# Side-chain changes at an antibody interface with phospholipase A2 group V

A tyrosine near the C-terminal end of phospholipase A2 group V, a secreted enzyme that cleaves membrane phospholipids, sat where both chains of an antibody Fv met the target. The structures and rankings reported here came from a structure prediction model; no binding was measured in any assay.

Target sequence: MKGLLPLAWFLACSVPAVQGGLLDLKSMIEKVTGKNALTNYGFYGCYCGWGGRGTPKDGTDWCCWAHDHCYGRLEEKGCNIRTQSYKYRFAWGVVTCEPGPFCHVNLCACDRKLVYCLKRNLRSYNPQYQYFPNILCS

Starting binder, with the heavy-chain variable domain (HC) and light-chain variable domain (LC): VH: EVKLEESGGGLVQPGGSMKLSCVASGFAVLLFTMNWVRQSPEKGLDWVAEIQLDDNKVVTHYAESVKGRFTISRDDSKNSVYLQMNNLRPEDTGIYYCTPEAGPLRYWGQGTLVTVSA VL: DVVMTQTPLSLPVSLGDQASISCRSSQSLLDSDGDTLLHWFLQKPGQSPKLLIYKVSYRFSGVPERFSGSGSGTDFTLKISRVEAEDLGVYFCSQDGKGPVTFGGGTKLEIK

Structure prediction before any mutation:
């Protein structure tokens, strides 16, 4: 239960200051899963792209639920999850988060856990949930 | 709420120029491929141009019918996309929409009418 | 660019009839990931297009079950099992998986 969500990873941000952290997340998803992040995960289920409510629809949605919680914990510790960028490398199927300040490293770790989870759940990805309306999440 | 507001259309003579603007809210233009799509009664919906940021590089593509005459651009600080149209032709007449590529093109504004007529 | 060809251009129907609209692409829309990014839209007068069906056969939220999509490769069909008054308008197919997004020419569904 989170009253304050890191909102849509790619939606609800209408400010011209597009955050480097969200660009890093988009890049990591695309490199690890091979799929366009916005179209495949930007509106998926109850938690991917949206933070929210209800029971996650499937394994992919559970990945996003866990990620929303990971972001929530960092926000509680004072990290600006929307603007904080980090550096990572992707090679040979492995995401390596580069060393740095607490918020950099831990934001990268949240995103790394997400993308590994999404990759594990590619086989069960359900296109019916790809553009799931949040109002249906109880 | 996702909103798109197109503007800058109007009446222009063949050979003239015009610049269209699109202001987006509810999402960051930088994160999406943004499109211009036009619609006329005779030709229907007709994709015009796209702009995206891919690995920190601006990538643009144009329909063959507008290549060399139209330029798509964006200003991320204003969350806006633009279409500079030069050497306009009567067949460029239509309602111009800007749309984010969020899967199928399902977010549309009201559009802005461009009429190219002598 | 992929050319999308719709037939018919105009489809007069009586309410309660079944309607069938065809869309053909100039090349296969099956991508290397096994996705077929073929979508259907309805545009009513004075409105922007609204998504009905995505990826051939998935109904968008709020779209009635009387709408169904099918097809593969280059040949696709939208069916309406029982046409209602709110279904009238222009139907477009589109693809966004092969090069730039392209649209069919539209099919006007009208009474009589």
């Amino acid at each position: 239960m989170k009253g304050l969500l890191p909102l849509a990873w790619f939606l609800a941000c209408s400010v011209p200051a597009v955050q480097g952290g969200l660009l890093d997340l988009k890049s990591m998803i695309e490199k690890v899963t091979g799929k366009n992040a916005l179209t495949n995960y930007g509106f998926y289920g109850c938690y991917c792209g949206w933070g929210g409510r209800g029971t996650p629809k499937d394994g992919t949605d559970w990945c996003c639920w866990a990620h929303d919680h990971c972001y929530g914990r960092l926000e509680e510790k004072g990290c600006n999850i929307r603007t904080q960028s980090y550096k990572y490398r992707f090679a040979w199927g492995v995401v390596t988060c580069e060393p740095g300040p607490f918020c950099h490293v831990n934001l990268c770790a949240c995103d790394r856990k997400l993308v590994y989870c999404l990759k594990r759940n590619l086989r069960s990805y359900n296109p019916q949930y790809q553009y799931f309306p949040n109002i249906l999440c109880s | 709420e996702v909103k798109l507001e197109e503007s800058g259309g109007g009446l222009v003579q063949p050979g003239g120029s015009m610049k269209l603007s699109c202001v987006a809210s509810g999402f960051a233009v930088l994160l999406f491929t943004m499109n211009w799509v036009r619609q006329s009664p005779e030709k229907g919906l007709d994709w015009v141009a796209e702009i995206q940021l891919d690995d920190n590089k601006v990538v643009t593509h144009y329909a063959e019918s507008v290549k060399g005459r139209f330029t798509i651009s964006r200003d991320d600080s204003k969350n806006s996309v633009y279409l500079q149209m030069n050497n306009l032709r009567p067949e460029d007449t239509g309602i111009y929409y800007c749309t984010p590529e969020a899967g199928p093109l399902r977010y549309w504004g009201q559009g802005t009418l461009v009429t190219v007529s002598a | 660019d992929v050319v999308m060809t719709q037939t018919p251009l105009s489809l007069p129907v009586s309410l309660g009839d079944q309607a069938s609209i065809s869309c053909r692409s100039s090349q296969s829309l099956l991508d290397s990931d096994g996705d077929t990014l073929l979508h259907w839209f309805l545009q009513k007068p004075g409105q922007s297009p609204k998504l009905l069906i995505y990826k051939v056969s998935y109904r968008f939220s709020g779209v009635p079950e009387r709408f169904s999509g099918s097809g593969s490769g280059t040949d696709f069909t939208l069916k309406i099992s029982r046409v209602e008054a709110e279904d009238l308008g222009v139907y477009f197919c589109s693809q966004d998986g092969k090069g730039p997004v392209t649209f069919g020419g539209g099919t006007k569904l009208e009474i009589k």

Residues were numbered sequentially along each chain. The distinctive tyrosine was the target's Tyr131, packed in the starting model by HC Pro104 and Arg106 and by LC Tyr54 and Phe60. Beside it, the target's Pro127, Gln128 and Gln130 met LC residues 54 to 59. Elsewhere, the first heavy-chain loop, CDR-H1, lay against a largely nonpolar surface that included the target's Phe10, Leu11, Val18 and Leu23, while HC Ala102 in CDR-H3 reached the target's Phe43. Each variant below was built on the incumbent, the best-ranked design at that point.

## 1. Proline in place of HC Ala28

The first variant carried proline in place of HC Ala28. This CDR-H1 residue had packed its small methyl side chain against the target's Val18.

The change was predicted to render the binder less potent at binding the target, so the starting design remained the incumbent. The variant's pose was not predicted with confidence, which left no new contacts to interpret. Proline restricts the backbone, and that may have suited the loop poorly in this arrangement.

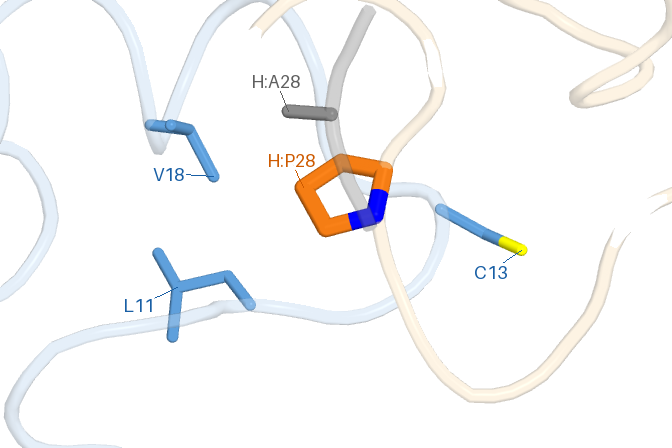
Proline in place of HC Ala28, with the old side chain in gray, the new one in orange, and the target's Leu11, Cys13 and Val18 in blue. Here and below, any dashes link polar atoms that lie close in one sampled model; some don't hold up in repeat predictions, and the text doesn't count them.

## 2. Tyrosine in place of HC Asn56

Tyrosine was placed in CDR-H2 in place of HC Asn56, a polar residue that had made no lasting contact with the target.

The Tyr56 variant looked, in the model, like a better binder than the incumbent, and it became the new one. Tyr56 packed against the target's Leu23 and hydrogen-bonded to Asp24. Nearby, HC Leu53 also came to rest on Leu23, although LC Tyr54 lost its hydrogen bond to the backbone of Gln128. A likely reason is that tyrosine combines an aromatic ring for the leucine with a hydroxyl for the polar neighbor.

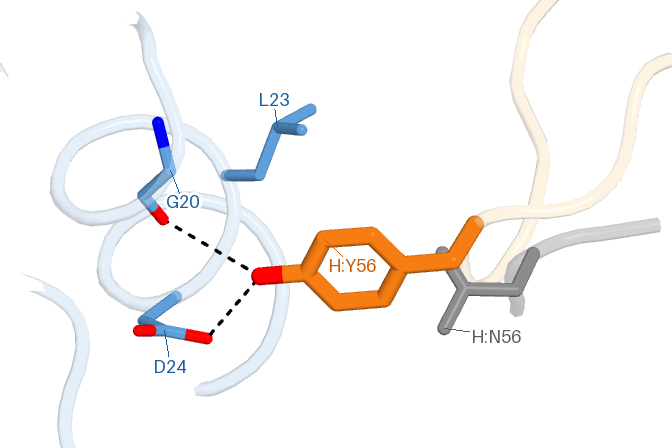
Tyrosine in place of HC Asn56, near the target's Gly20, Leu23 and Asp24.

## 3. Changes at HC Phe27, HC Leu31 and LC Tyr58

This variant combined leucine in place of HC Phe27, asparagine in place of HC Leu31, and methionine in place of LC Tyr58. In CDR-H1, Phe27 had packed on the target's Leu11, and Leu31 on Phe10, Leu22 and Leu23. In CDR-L2, Tyr58 had covered Pro127 and Gln128.

The predicted effect of the three changes on binding was strongly negative, and the Tyr56 design stayed the incumbent. The model gave no reliable placement for the new side chains. Polar asparagine was probably a poor match for the nonpolar surface under position 31, but the shares of the three changes could not be separated.

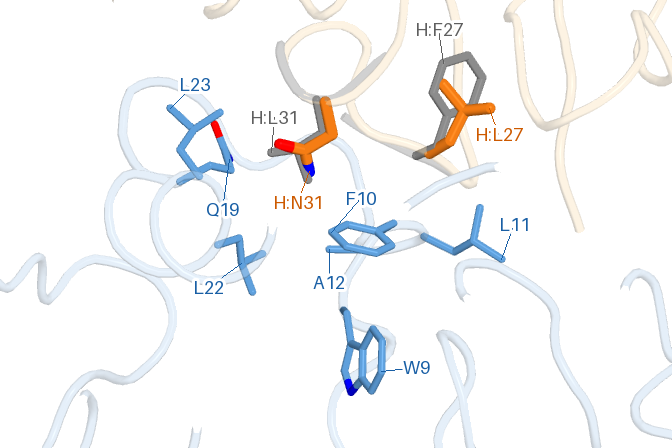
Asparagine in place of HC Leu31 and leucine in place of HC Phe27, with the variant laid onto the earlier design's pose, near target residues including Phe10, Leu11, Leu22 and Leu23.

## 4. Changes at HC Leu31, HC Tyr107 and LC Tyr54

Lysine in place of HC Leu31 was joined by leucine in place of HC Tyr107 and leucine in place of LC Tyr54. Leu31 had packed on the target's Phe10, Leu22 and Leu23. Tyr107, in CDR-H3, had made only marginal contact with Phe43. LC Tyr54, a framework residue, had packed on Tyr131 while its side chain hydrogen-bonded to the backbone of Pro127.

Taken together, these changes were predicted to hurt binding to the target badly, and the incumbent was unchanged. With the pose uncertain, the fate of each contact was unknown. One plausible cost was at LC position 54, where leucine's side chain cannot form the hydrogen bond that tyrosine had made; the other two changes may have contributed as well.

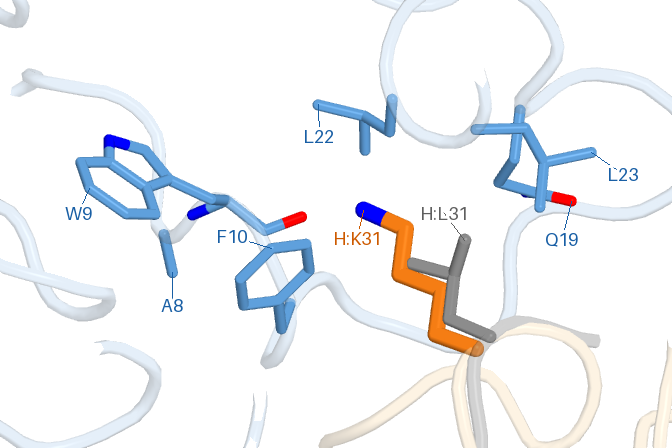
Lysine in place of HC Leu31, with the variant laid onto the earlier design's pose, near target residues including Phe10, Leu22 and Leu23.

## 5. Changes at HC Tyr56, HC Ala102 and HC Arg106

The next variant had threonine in place of HC Tyr56, valine in place of HC Ala102 and glutamine in place of HC Arg106. Tyr56 had packed on the target's Leu23 and hydrogen-bonded to Asp24. In CDR-H3, Ala102 had rested on Phe43 and Arg106 on Tyr131.

For this trio on the target, the prediction was a probable impairment, and a large one. The incumbent was kept. No trustworthy pose emerged, so the contacts did not show which change mattered most. Threonine has no aromatic ring to lay against Leu23, which may account for part of the loss.

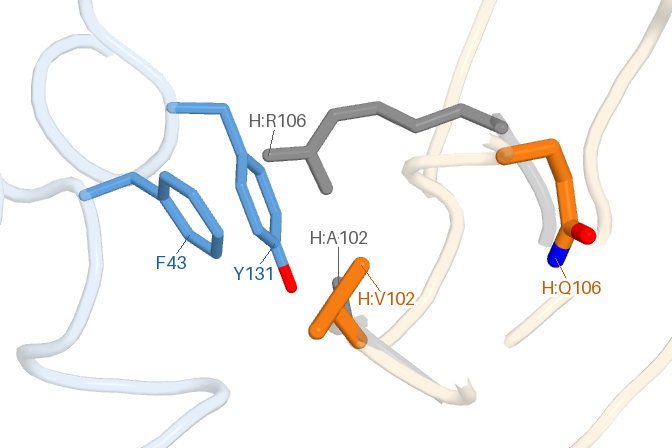
Valine in place of HC Ala102 and glutamine in place of HC Arg106, near the target's Phe43 and Tyr131.

## 6. Changes at HC Leu30, LC Tyr58 and LC Ser61

Here tryptophan replaced both HC Leu30 and LC Tyr58, and valine was introduced in place of LC Ser61. In the incumbent, Leu30 of CDR-H1 had packed on the target's Gln19. In CDR-L2, Tyr58 had packed on Pro127 and Gln128, and Ser61 on Pro133.

Following these three changes, the modelled binder–target complex showed severely impaired binding, and the incumbent stood. The variant's interface could not be resolved confidently. Tryptophan is much bulkier than leucine and may have crowded CDR-H1, but nothing in the contacts isolated that effect from the two light-chain changes.

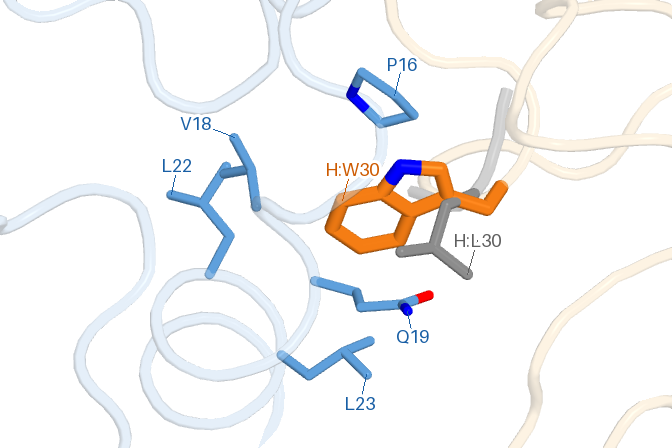
Tryptophan in place of HC Leu30, near target residues including Val18, Gln19, Leu22 and Leu23.

## 7. Lysine in place of HC Arg106

A single change put lysine in place of HC Arg106, the CDR-H3 residue that had packed on the target's Tyr131.

Lysine was predicted to render the binder neither more nor less potent at binding the target, so the incumbent, with Arg106, was retained. Lys106 still packed on Tyr131 and also touched Phe43. Both side chains are long and positively charged, which probably explains why one could stand in for the other.

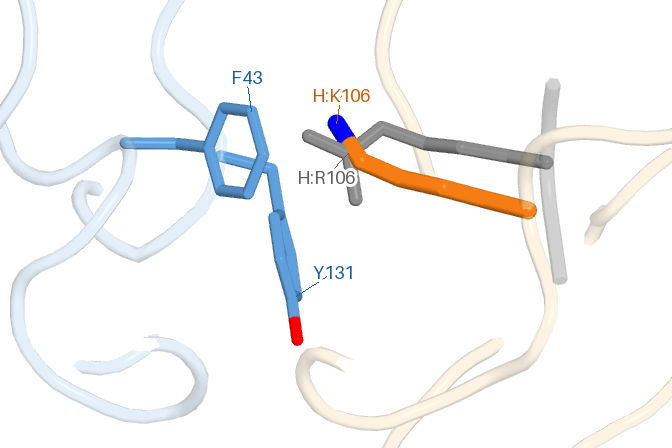
Lysine in place of HC Arg106, near the target's Phe43 and Tyr131.

## 8. Changes at HC Ala102, HC Gly103 and LC Ser61

Three larger side chains entered together: isoleucine in place of HC Ala102, tryptophan in place of HC Gly103 and methionine in place of LC Ser61. Ala102 had packed on the target's Phe43, Gly103 had lightly brushed Thr39 and Tyr131, and LC Ser61 had packed on Pro133.

The variant looked, by prediction, like a much worse binder than the incumbent, which was therefore kept. Its pose was too uncertain for contacts to be assigned. Crowding is the likeliest explanation, with the step from glycine to tryptophan adding the most bulk, but the combined design did not prove which change was responsible.

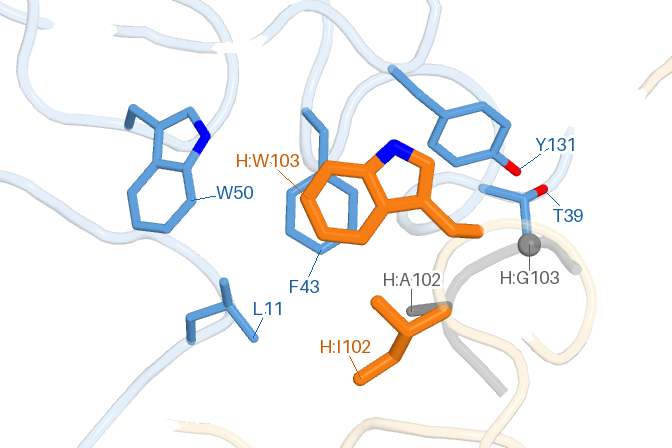
Isoleucine in place of HC Ala102 and tryptophan in place of HC Gly103, near target residues including Thr39, Phe43, Trp50 and Tyr131.

## 9. Changes at HC Gly26, LC Tyr54 and LC Tyr58

This variant carried serine in place of HC Gly26, aspartate in place of LC Tyr54 and histidine in place of LC Tyr58. Gly26, at the start of CDR-H1, had made slight contact with the target's Leu11, Ala12 and Cys13. LC Tyr54 had packed on Tyr131 and hydrogen-bonded through its side chain to the backbone of Pro127; LC Tyr58 had packed on Pro127 and Gln128.

The predicted effect of the three changes on binding was strongly negative, and the incumbent held. The model could not settle on a pose. Aspartate is small and charged and lacks the ring that had packed on Tyr131, a probable handicap, though the other changes were not ruled out.

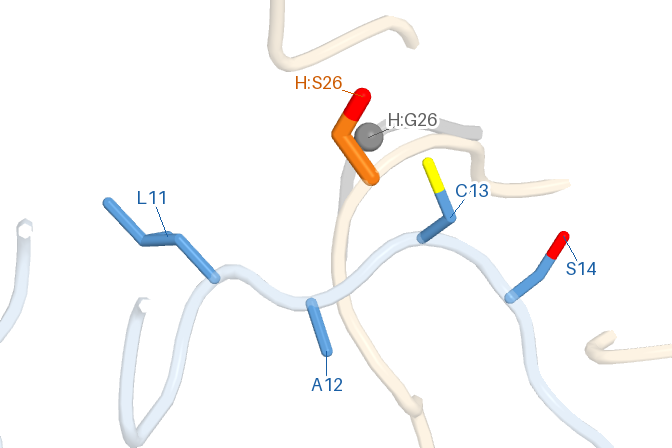
Serine in place of HC Gly26, with the variant laid onto the earlier design's pose, near the target's Leu11, Ala12, Cys13 and Ser14.

## 10. Glutamine in place of HC Glu101

Glutamine was introduced in place of HC Glu101 in CDR-H3. The glutamate had no steady contact with the target.

This single change was predicted to help binding to the target, and the Gln101 design became the incumbent. Gln101 itself still made no steady contact. Around it, however, HC Phe32 packed on the target's Leu11, Ala102 packed on Leu38, and the backbone of Gly103 hydrogen-bonded to Thr39. The change removed a negative charge, which may have had an indirect influence; the contacts did not show how.

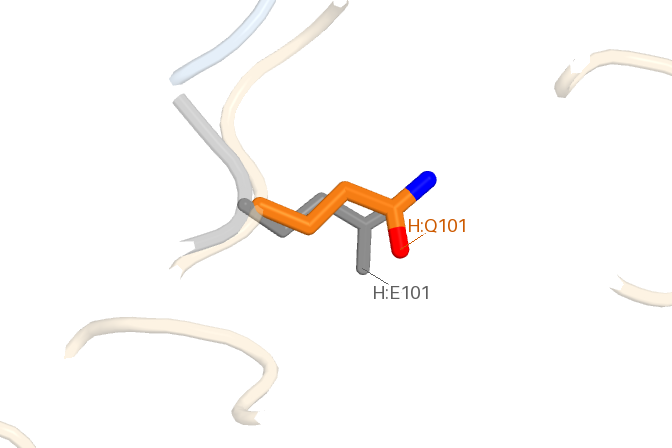
Glutamine in place of HC Glu101, with no target residue close enough to be drawn.

## 11. Changes at HC Ala28, HC Pro104 and HC Arg106

Proline in place of HC Ala28 was tried again, now with valine in place of both HC Pro104 and HC Arg106. Ala28 had packed on the target's Val18 and Pro104 on Tyr131, while Arg106 had made only light contact with Phe43 and Tyr131.

For this combination on the target, the prediction was a probable improvement, and the variant became the incumbent. The pose shifted. Pro28 now packed on Trp50, as did HC Phe27 and Leu31, and both new valines packed on Tyr131. HC Phe32 gained Phe43 but lost Leu11; Leu31 gave up Phe10, and Tyr56 gave up Ser27. Nonpolar side chains probably suited these aromatic residues, but the gain belonged to the combination.

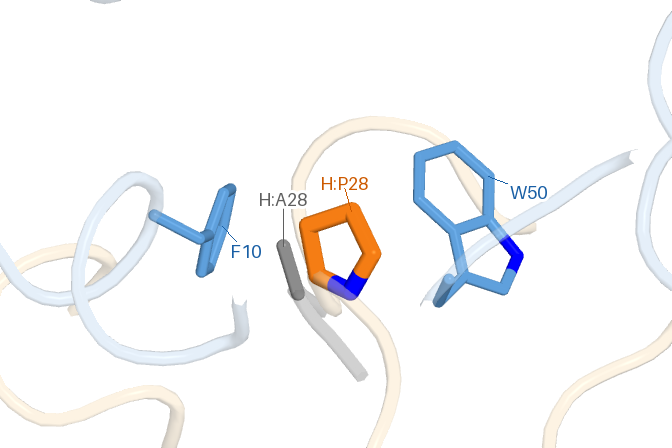
Proline in place of HC Ala28, with the old binder laid onto the new pose, near the target's Phe10 and Trp50.

## 12. Changes at HC Leu30, LC Tyr58 and LC Phe60

Methionine in place of HC Leu30 was combined with tryptophan in place of LC Tyr58 and arginine in place of LC Phe60. Leu30 had lacked a steady contact in the incumbent. LC Tyr58 had packed on the target's Pro127, and LC Phe60 on Tyr131 and Pro133.

Following these changes, the modelled binder–target complex showed improved binding, and the variant was carried forward as the incumbent. The pose shifted again. Met30 packed on Leu23, and Trp58 covered Pro127 and Gln128. Arg60 packed on Pro133 while its side chain hydrogen-bonded to the backbone of Tyr131. LC Ser61 exchanged Pro133 for Phe132 and a hydrogen bond to Gln128. Arginine's added polar contact may have helped, but the three effects were not separated.

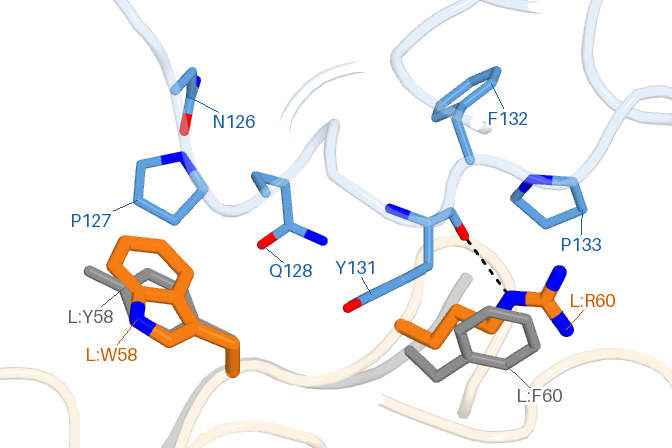
Arginine in place of LC Phe60 and tryptophan in place of LC Tyr58, near target residues including Pro127, Gln128, Tyr131 and Pro133.

## 13. Tyrosine in place of LC Trp58

This variant restored tyrosine in place of LC Trp58, which had packed on the target's Pro127 and Gln128.

The change was predicted to render the binder neither more nor less potent at binding the target, and the incumbent kept Trp58. Tyr58 packed on Pro127 alone. HC Tyr56 lost its hydrogen bond to Asp24, and LC Ser61 lost its bond to Gln128. The neutral ranking despite these losses was not explained by the contacts, although either aromatic ring could evidently cover the proline in the model.

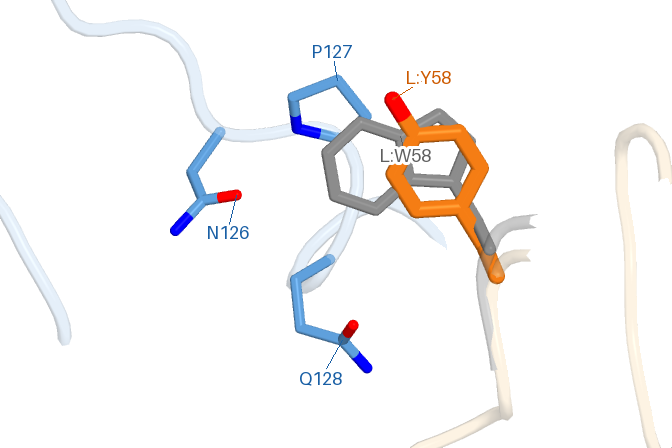
Tyrosine in place of LC Trp58, near the target's Asn126, Pro127 and Gln128.

## 14. Serine in place of LC Lys55

Serine was placed in CDR-L2 in place of LC Lys55, whose side chain had hydrogen-bonded to the target's Gln130.

The Ser55 variant looked, in the model, like a worse binder than the incumbent, which was retained. Ser55 made no steady contact, and the pose shifted. LC Ser61 picked up a side-chain hydrogen bond to the backbone of Gln128, evidently without making up the difference. Serine is much shorter than lysine, so it was probably unable to replace the contact with Gln130.

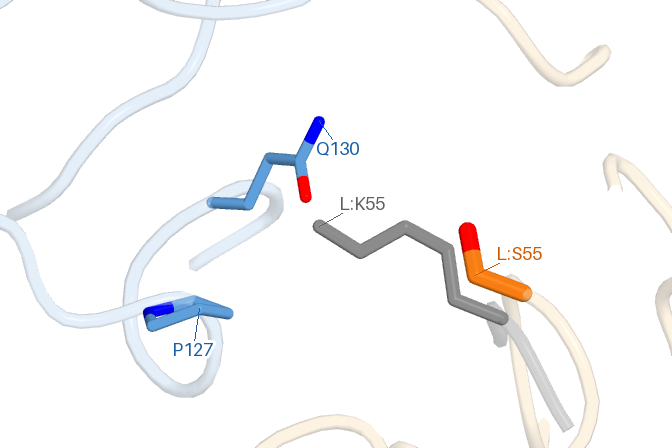
Serine in place of LC Lys55, near the target's Pro127 and Gln130.

## 15. Serine in place of HC Ala102

Serine was tested in place of HC Ala102, which had packed on the target's Phe43 while its backbone hydrogen-bonded to Tyr131.

The predicted effect of this change on binding was neutral, and the incumbent kept Ala102. Ser102 preserved both contacts and added a side-chain hydrogen bond to the backbone of Leu38. Serine is nearly as small as alanine, which probably let it fit; why the extra bond brought no predicted gain was unclear.

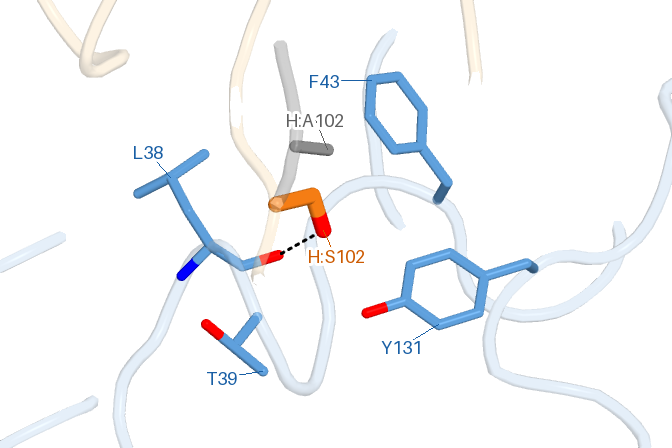
Serine in place of HC Ala102, near the target's Leu38, Thr39, Phe43 and Tyr131.

## 16. Glutamate in place of LC Ser61

Glutamate was introduced in place of LC Ser61, the CDR-L2 residue that had hydrogen-bonded to the target's Gln128 and packed on Phe132.

This change was predicted to leave binding to the target essentially as it was, and the incumbent stood. Glu61 kept both contacts and also packed on Pro133 and Leu136. The longer side chain touched more of the target, but a charged group gains little from nonpolar neighbors, which may be why the ranking did not move.

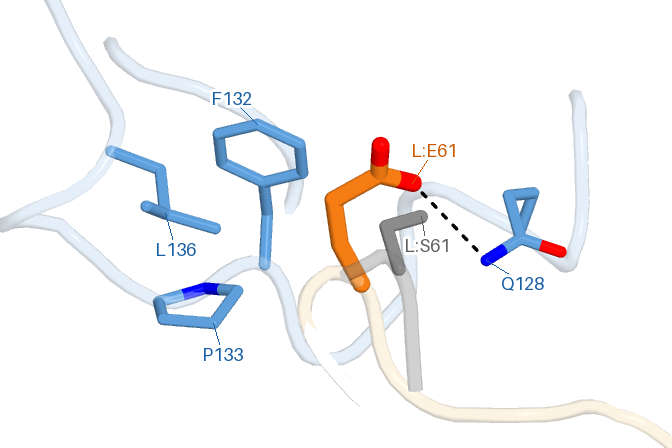
Glutamate in place of LC Ser61, near the target's Gln128, Phe132, Pro133 and Leu136.

## The best design and what the target favored

The best-ranked design overall was the variant from section 12, predicted to bind far better than the starting design. It carried HC Pro28, Met30, Tyr56, Gln101, Val104 and Val106, with LC Trp58 and Arg60.

Final binder: VH: EVKLEESGGGLVQPGGSMKLSCVASGFPVMLFTMNWVRQSPEKGLDWVAEIQLDDYKVVTHYAESVKGRFTISRDDSKNSVYLQMNNLRPEDTGIYYCTPQAGVLVYWGQGTLVTVSA VL: DVVMTQTPLSLPVSLGDQASISCRSSQSLLDSDGDTLLHWFLQKPGQSPKLLIYKVSWRRSGVPERFSGSGSGTDFTLKISRVEAEDLGVYFCSQDGKGPVTFGGGTKLEIK

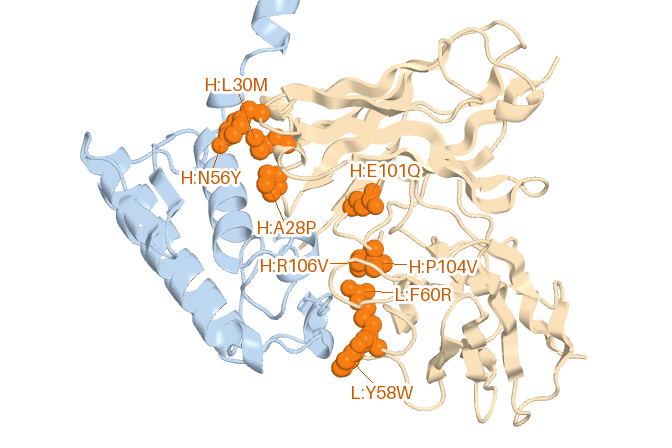
The whole final complex, with the target in pale blue, the binder in pale orange, and the side chains that differ from the start as orange spheres.

The predictions favored a nonpolar CDR-H1 against the target's Leu22, Leu23, Phe43 and Trp50. HC Phe27, Leu31 and Phe32 served there; asparagine and lysine at position 31 appeared only in strongly disfavored combinations. Proline at position 28 depended on context, losing alone and gaining alongside the two valines. At position 30, methionine belonged to a favored combination and tryptophan to a disfavored one.

In CDR-H2, tyrosine at position 56 had the clearest support, since it was tested alone. In CDR-H3, the predictions favored glutamine over glutamate at position 101 and a small residue at 102, where serine matched alanine. Larger residues at 102, and tryptophan at 103, are best avoided, though they were tested only in combinations. Valines at 104 and 106 suited Tyr131 as part of a favored set; lysine at 106 had merely equaled arginine.

On the light chain, Lys55 was worth keeping for Gln130, and Tyr54 for Tyr131 and the neighboring backbone, although replacements at 54 were never isolated. Position 58 accepted tyrosine or tryptophan over Pro127, while methionine and histidine occurred only in losing combinations. Arginine at 60 came with a favored set. Position 61 tolerated serine or glutamate; valine and methionine there remain doubtful, not excluded.